Mutations in a minibinder modelled against a Caenorhabditis F-box associated domain-containing protein

The starting design was a 63-residue minibinder that lay against its target, a Caenorhabditis F-box associated domain-containing protein, through a helix and a strand. All structures and effects described here were computed, and none was measured in an experiment.

Target sequence: MYLEGDFADVKNFDKFFSLSPVLKAIQLIVNTKAEPLNPESKFYETESIHIHAPQFKGPDYLRHFRGKHIGLYCNRYETSDLIDLVNRWKSGEGFRNLEYLWISIACNENQFLNQILNEIGAKYIDATKQPPTHTVLQRFDWNRKNDTTEPIRSHAYVVRESDNLVASVQIQEDSFSFGLWDKTEEEFLKMVS

Starting binder sequence: KMIIPESKEEFKEYIKKYKENKDDISEAFVELLEFLLEIWENSNEEPTVQFDDEYLAIKIYKK

Predicted structure:
Amino acid sequence: MYLEGDFADVKNFDKFFSLSPVLKAIQLIVNTKAEPLNPESKFYETESIHIHAPQFKGPDYLRHFRGKHIGLYCNRYETSDLIDLVNRWKSGEGFRNLEYLWISIACNENQFLNQILNEIGAKYIDATKQPPTHTVLQRFDWNRKNDTTEPIRSHAYVVRESDNLVASVQIQEDSFSFGLWDKTEEEFLKMVS
Amino acid sequence: KMIIPESKEEFKEYIKKYKENKDDISEAFVELLEFLLEIWENSNEEPTVQFDDEYLAIKIYKK
Repeated sequence: MYLEGDFADVKNFDKFFSLSPVLKAIQLIVNTKAEPLNPESKFYETESIHIHAPQFKGPDYLRHFRGKHIGLYCNRYETSDLIDLVNRWKSGEGFRNLEYLWISIACNENQFLNQILNEIGAKYIDATKQPPTHTVLQRFDWNRKNDTTEPIRSHAYVVRESDNLVASVQIQEDSFSFGLWDKTEEEFLKMVS
Repeated sequence: KMIIPESKEEFKEYIKKYKENKDDISEAFVELLEFLLEIWENSNEEPTVQFDDEYLAIKIYKK
């Protein structure tokens, strides 16, 4: 029997997360549809979240995330969703705890890549140098093994206005990723040799 | 100490165990487990849950 559409009732998730303690890690792997959780949910305070849910509305989950690490394989994002995220991070208006993000996107045109990088005001490491590799340790493995995030190796980076901290940004054929360095721009550029 | 129910019988035992705890968190977790069990009984999907006091993973997908 195929259960089409609408059987992942968000009420079960909202109720559970309203009563649970704030968790360190959550992993959801679901192929059913669901409405977004309440924006105030303790779900969004989780340190590390990994969601593989092609039918979830990814921007709603991304918009309300308040933790450190998030991986999203969800349905369709607009380029404006990514631009808004990075610009809010740069201004300090949101994502203050964010250290790592990976999201699936369908981005297969060079003009869209250039648009995103231009709109976020990306800066670039000298093209003749190797970028540093960004990884963090997080708990989102199905078997509870400690694991590292997918490495980011990118010449593109952004700088947060309030504290001058650097984040690497990488746009690939099917993904967008963001990795915070605990480094000012000056310190970050010294790592590039 | 990760708890991984791997059969319908094991799901039912955890439901019974958490029903004995008369607190709101255990009640909400029972509802989640009953939802997963209902999916399993009404389809060919085999949902799983892994959890402890800091971690939760839920898998619901069609084979």

The binder's second strand and the loop before it, from Glu54 to Ile60, made backbone hydrogen bonds along target Lys24 to Asn31. Its second helix brought Ala28, Phe29 and Leu32 against the target helix carrying Phe13, Lys15 and Phe16, while several binder strand residues met target Trp142. Each step was compared with the best design so far, called the baseline.

Step 1, p.Glu31Asp in the binder's second helix, was predicted to be tolerated. Glutamate had rested against target Lys15 and formed a salt bridge with it. The shorter aspartate lost the packing but kept the bridge, suggesting that either acid could serve here. The baseline was unchanged.

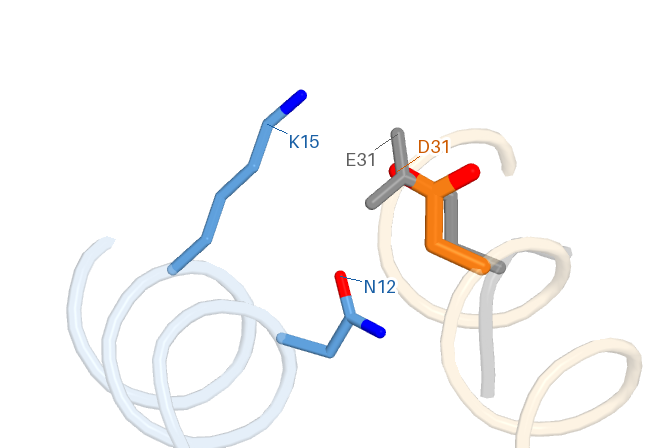
Close-up of p.Glu31Asp with target Asn12 and Lys15, showing the old side chain in gray, the new one in orange and target residues in blue. Here and below, any dashes link polar atoms that lie close in one sampled model; the description keeps to bonds found in a majority of the models.

Step 2, p.Ser43Gly in the loop after that helix, had a neutral predicted effect and was not kept. Neither residue touched the target consistently. Elsewhere, binder Phe51 replaced Leu56 against target Phe16, and binder Thr48 left target Trp142, with no evident net benefit.

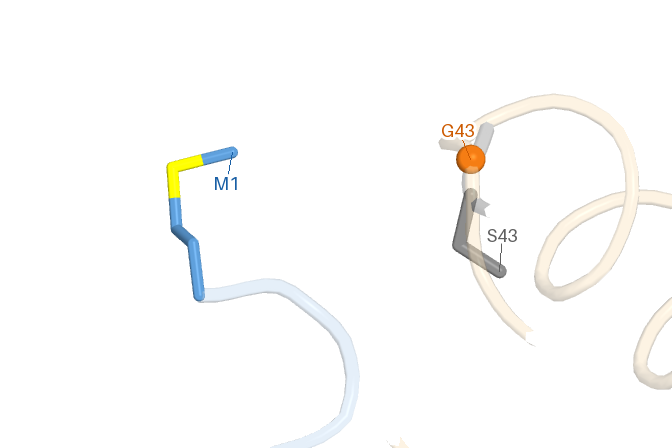
Close-up of p.Ser43Gly with target Met1.

Step 3 combined p.Asp52Trp, in the loop between the binder's strands, with p.Ile60Val in the second strand, and came out level in the prediction. Trp52 gave up the aspartate's salt bridge to target Arg144 and only grazed target Trp142. Val60 still met target Val30 and hydrogen-bonded to the backbone of Ile29, but lost the bond to Asn31. The lost bonds thus appeared dispensable in this combination, which was not retained.

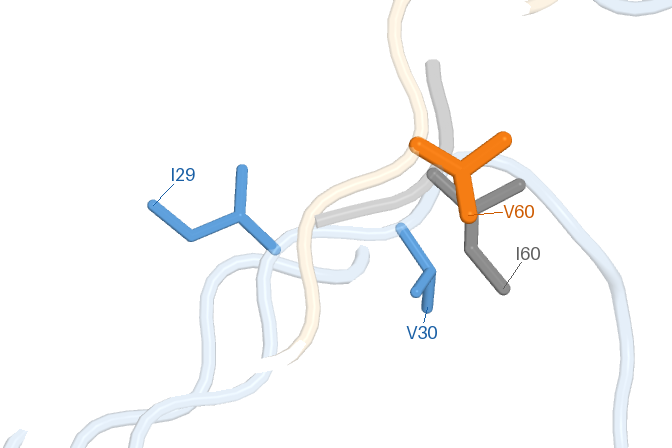
Close-up of p.Ile60Val with target Ile29 and Val30.

In step 4, p.Lys17Ile in the binder's first helix, the modelled interface improved. Neither side chain had a lasting contact with the target, and the only change noted was that binder Thr48 left target Trp142, so the contacts did not explain the gain. An effect on the binder's own fold was one possibility. This variant became the baseline.

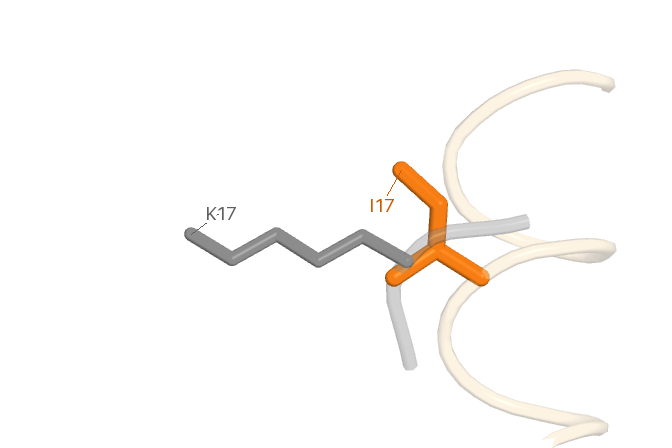
Close-up of p.Lys17Ile, with no target residue near enough to be drawn.

Step 5, p.Ala28Glu in the second helix, was predicted to be severely damaging and was discarded. Alanine had sat against target Lys15 and Phe16, whereas the glutamate variant could not be placed reliably on the target. A longer, charged side chain probably did not fit where the helices met, even with a lysine nearby as a potential partner.

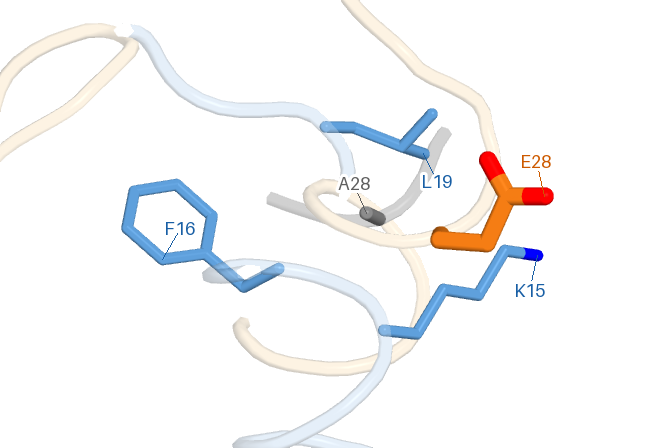
Close-up of p.Ala28Glu, laid onto the earlier design's pose, with target Lys15, Phe16 and Leu19.

Step 6, p.Glu54Val in the loop before the second strand, came out far behind in the prediction and was dropped. Glu54 had made backbone hydrogen bonds with target Lys24 and Ala25, while also lying against Lys24 and forming a salt bridge with it. With valine, the binding arrangement became uncertain. Valine removed the charge, and its branching may also have disfavored the backbone shape needed where the strands began to pair.

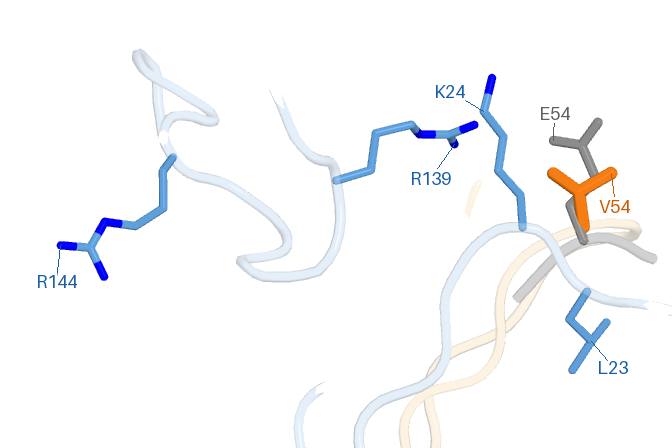
Close-up of p.Glu54Val with target Leu23, Lys24, Arg139 and Arg144.

For step 7, p.Ala28Leu with p.Glu54Pro, the predicted effect was strongly negative, and the baseline stood. No dependable model of the complex emerged. Leucine may have crowded target Lys15 and Phe16, where alanine had fitted. Proline could neither pair with the charge of target Lys24 nor donate a backbone hydrogen bond. Either mutation could have been responsible.

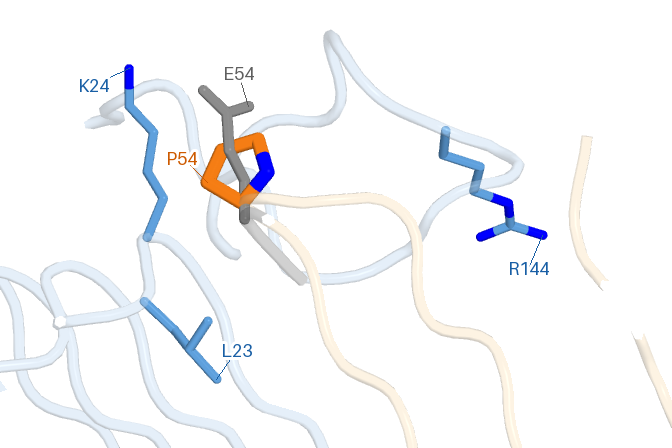
Close-up of p.Glu54Pro with target Leu23, Lys24 and Arg144.

Step 8 paired p.Phe35Leu in the second helix with p.Glu54Val and fell far behind in the prediction, so it was set aside. Phe35 had lain against target Ala8 and Asn12, and Glu54 against target Lys24, but the variant's position was too uncertain to assign new contacts. Because Val54 alone had caused a large predicted loss, little could be concluded about Leu35.

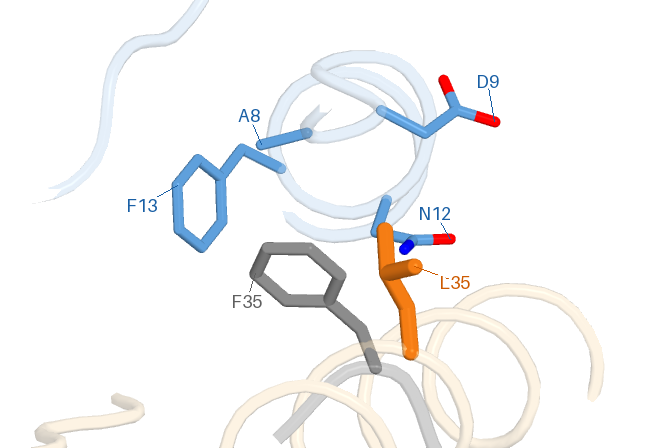
Close-up of p.Phe35Leu, laid onto the earlier design's pose, with target Ala8, Asp9, Asn12 and Phe13.

Step 9, p.Ile58Leu in the second strand, was predicted to be advantageous. Like isoleucine, leucine contacted target Phe13 and Leu28 and made backbone hydrogen bonds with Gln27 and Ile29. The differences lay around the binder's second helix. Binder Glu27 and Ala28 gained contact with target Leu19, Ala28 left target Lys15, and binder Ile25 moved from target Leu19 and Ser20 to Pro21. Moving the side-chain branch may have let the helix settle more favorably. Leu58 joined Ile17 in the baseline.

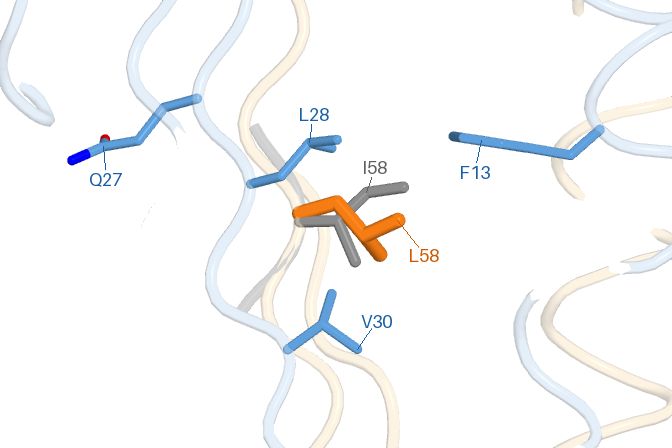
Close-up of p.Ile58Leu with target Phe13, Gln27, Leu28 and Val30.

Step 10, p.Ala57Phe in the same strand, left the modelled interface about as good as before and was not adopted. Alanine had touched target Trp142, whereas the larger ring lay across target Gln27 and Ile29. Binder Tyr55 gained contact with Trp142 as Lys59 lost it, and binder Lys62 gained a backbone hydrogen bond to target Asn31. There seemed to be room for a ring, although the exchanges brought no clear gain.

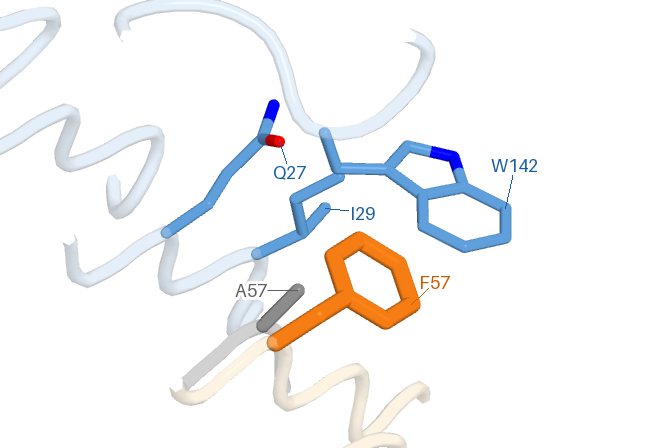
Close-up of p.Ala57Phe with target Gln27, Ile29 and Trp142.

With step 11, p.Ile4Leu near the binder's amino terminus and p.Ala28Gly in the second helix, the modelled interface deteriorated. Position 4 had no persistent target contact with either residue. Ala28 had nestled against target Phe16, Leu19 and Ser20, but glycine only brushed the first two. Binder Phe29 gained contact with Phe16, and binder Lys59 left target Trp142. Losing the methyl group and some helix stability was a plausible cause, though the mutations were not separated. Neither was kept.

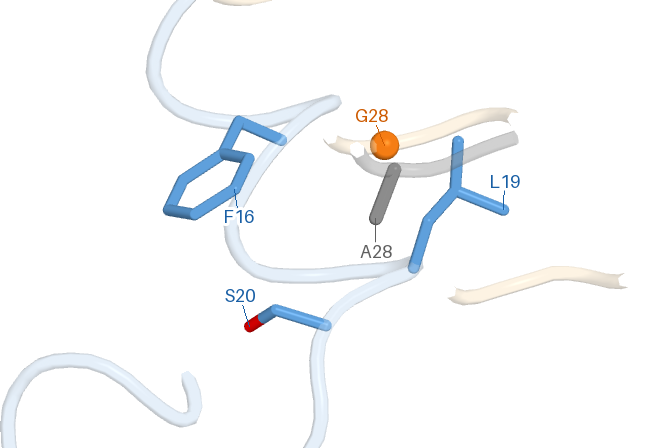
Close-up of p.Ala28Gly with target Phe16, Leu19 and Ser20.

Step 12, p.Lys62Asp at the end of the second strand, made little difference to the prediction. Neither residue engaged the target steadily, which probably explained why the charge could be reversed. Binder Tyr61 lost contact with target Ile29 without evident cost, and the baseline remained.

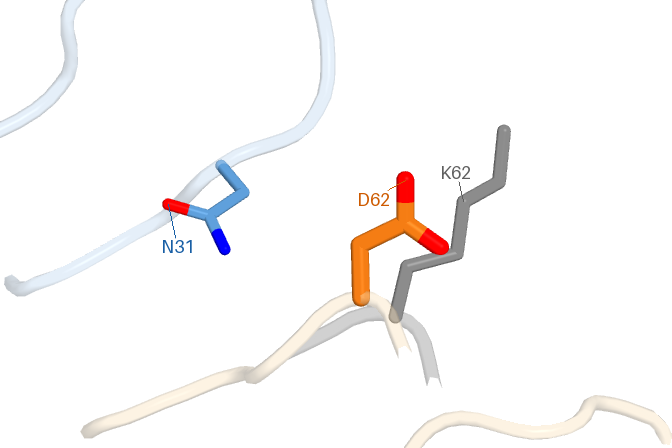
Close-up of p.Lys62Asp with target Asn31.

In step 13, p.Glu45Lys in the first strand, the modelled interface deteriorated sharply. Glutamate had only skimmed target Phe7 and Thr32, and lysine similarly skimmed Tyr2 and Asp6, but the whole binder shifted. Binder Leu56 now bonded to the backbone of target Lys24 and touched Pro21, while binder Leu58 bonded to target Ala25. Binder Glu54 lost its packing and backbone bond with Lys24, and binder Gln50 left target Trp142. The strand had apparently slipped out of register, for reasons the light contacts at position 45 did not reveal. The mutation was rejected.

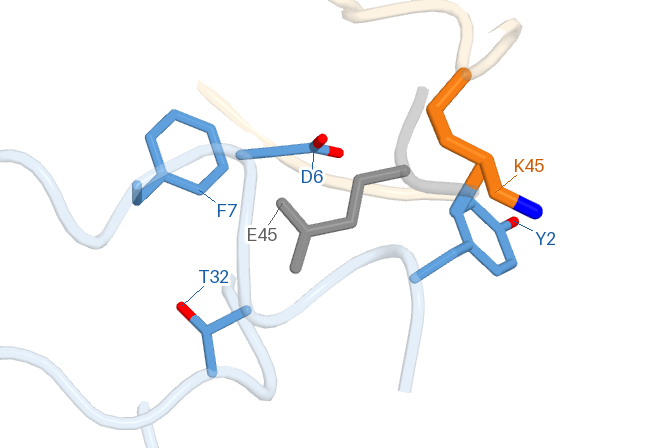
Close-up of p.Glu45Lys with target Tyr2, Asp6, Phe7 and Thr32.

Step 14, p.Glu27Ala with p.Phe35Tyr, both in the second helix, was predicted to be tolerated. Alanine retained only a trace of the glutamate's contact with target Leu19. Tyrosine kept the ring's contacts with target Asn12 and Phe13, lost that with Ala8, and added hydrogen bonds to Asn12 and the backbone of Asp9. Gains and losses may have cancelled, or both may have been small. The pair was not carried forward.

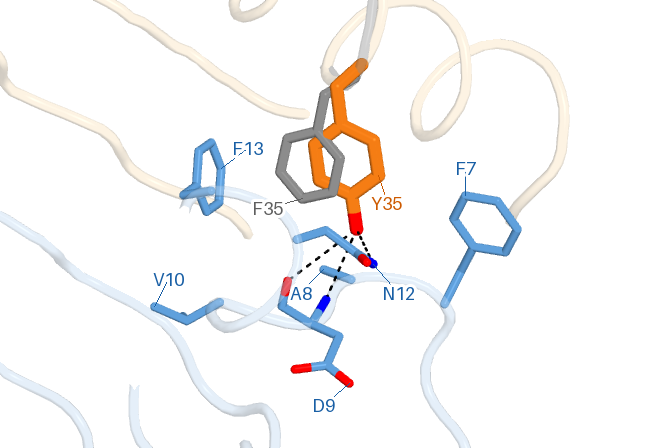
Close-up of p.Phe35Tyr with target Phe7, Ala8, Asp9, Val10, Asn12 and Phe13.

Step 15, p.Asp53Lys in the loop between the strands, had a strongly negative predicted effect and was not retained. Aspartate had lightly touched target Pro21 and Leu23. Lysine made no lasting contact, and binder Glu27 left target Leu19. These changes seemed too small to account for the result. The aspartate may have stabilized the turn, or a positive charge may have been unwelcome near target Lys24.

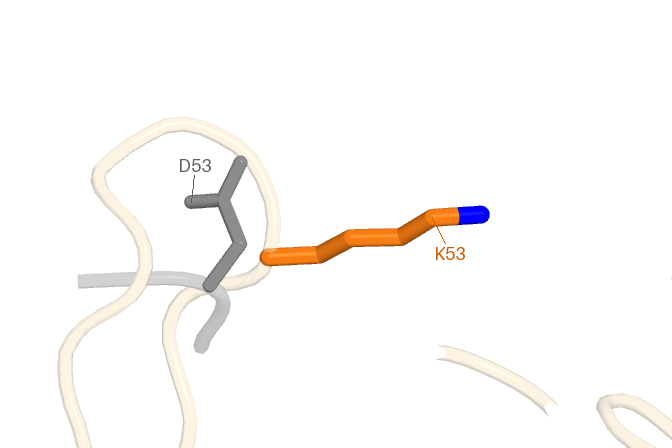
Close-up of p.Asp53Lys, with the old binder laid onto the new pose and no target residue near enough to be drawn.

Step 16, p.Ala57Phe with p.Tyr61Arg, both in the second strand, came out ahead in the prediction and became the baseline. Phe57 kept the alanine's contact with target Trp142 while also covering Gln27 and Ile29. Arg61 gave up the tyrosine's contacts with target Ile29 and Asn31 and formed no steady replacement. Binder Tyr55 gained a hydrogen bond to Gln27 and contact with Trp142, which binder Lys59 lost. Since Phe57 alone had been neutral on the same baseline, Arg61 appeared to contribute, perhaps by letting the neighboring rings settle differently. It was not tested without Phe57.

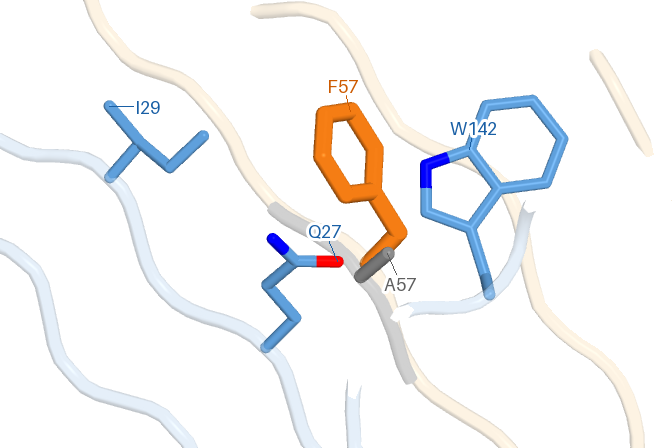
Close-up of p.Ala57Phe with target Gln27, Ile29 and Trp142.

That variant was the best overall, carrying p.Lys17Ile, p.Ala57Phe, p.Ile58Leu and p.Tyr61Arg. It came out far ahead of the start in the prediction, and its interface was modelled with confidence.

Final binder sequence: KMIIPESKEEFKEYIKIYKENKDDISEAFVELLEFLLEIWENSNEEPTVQFDDEYLFLKIRKK

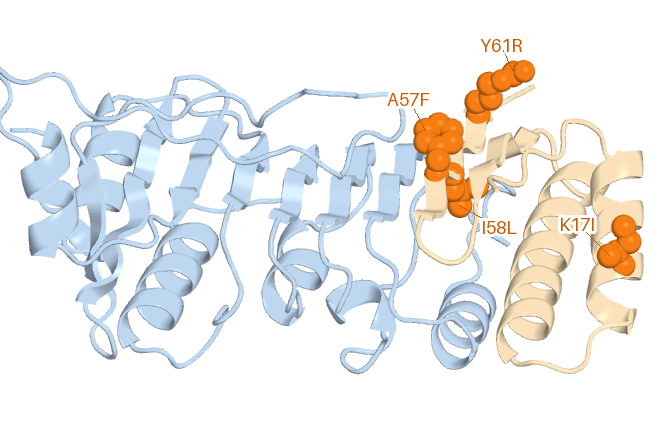
The whole final complex, with the target in pale blue, the binder in pale orange and side chains that differ from the start as orange spheres.

Overall, the predictions favored a binder whose residues 54 to 60 paired in register with target Lys24 to Ile29. Along this stretch, they favored glutamate at 54 beside target Lys24, leucine at 58 against target Phe13 and Leu28, and an aliphatic residue at 60 against target Val30. Tyr55 and Phe57 covered the target surface around Gln27, Ile29 and Trp142, with the gain from Phe57 appearing only alongside Arg61. On the binder's helix, the preferred arrangement had a small alanine at 28 against target Phe16 and Leu19, an acid at 31 for target Lys15, and an aromatic ring at 35 by target Asn12 and Phe13. Ile17 was also favored, despite lying away from the interface. The predictions argued against glutamate at 28, valine at 54, and lysine in place of the acids at 45 or 53. Leucine or glycine at 28 and proline at 54 were also best avoided, although that evidence came only from paired mutations.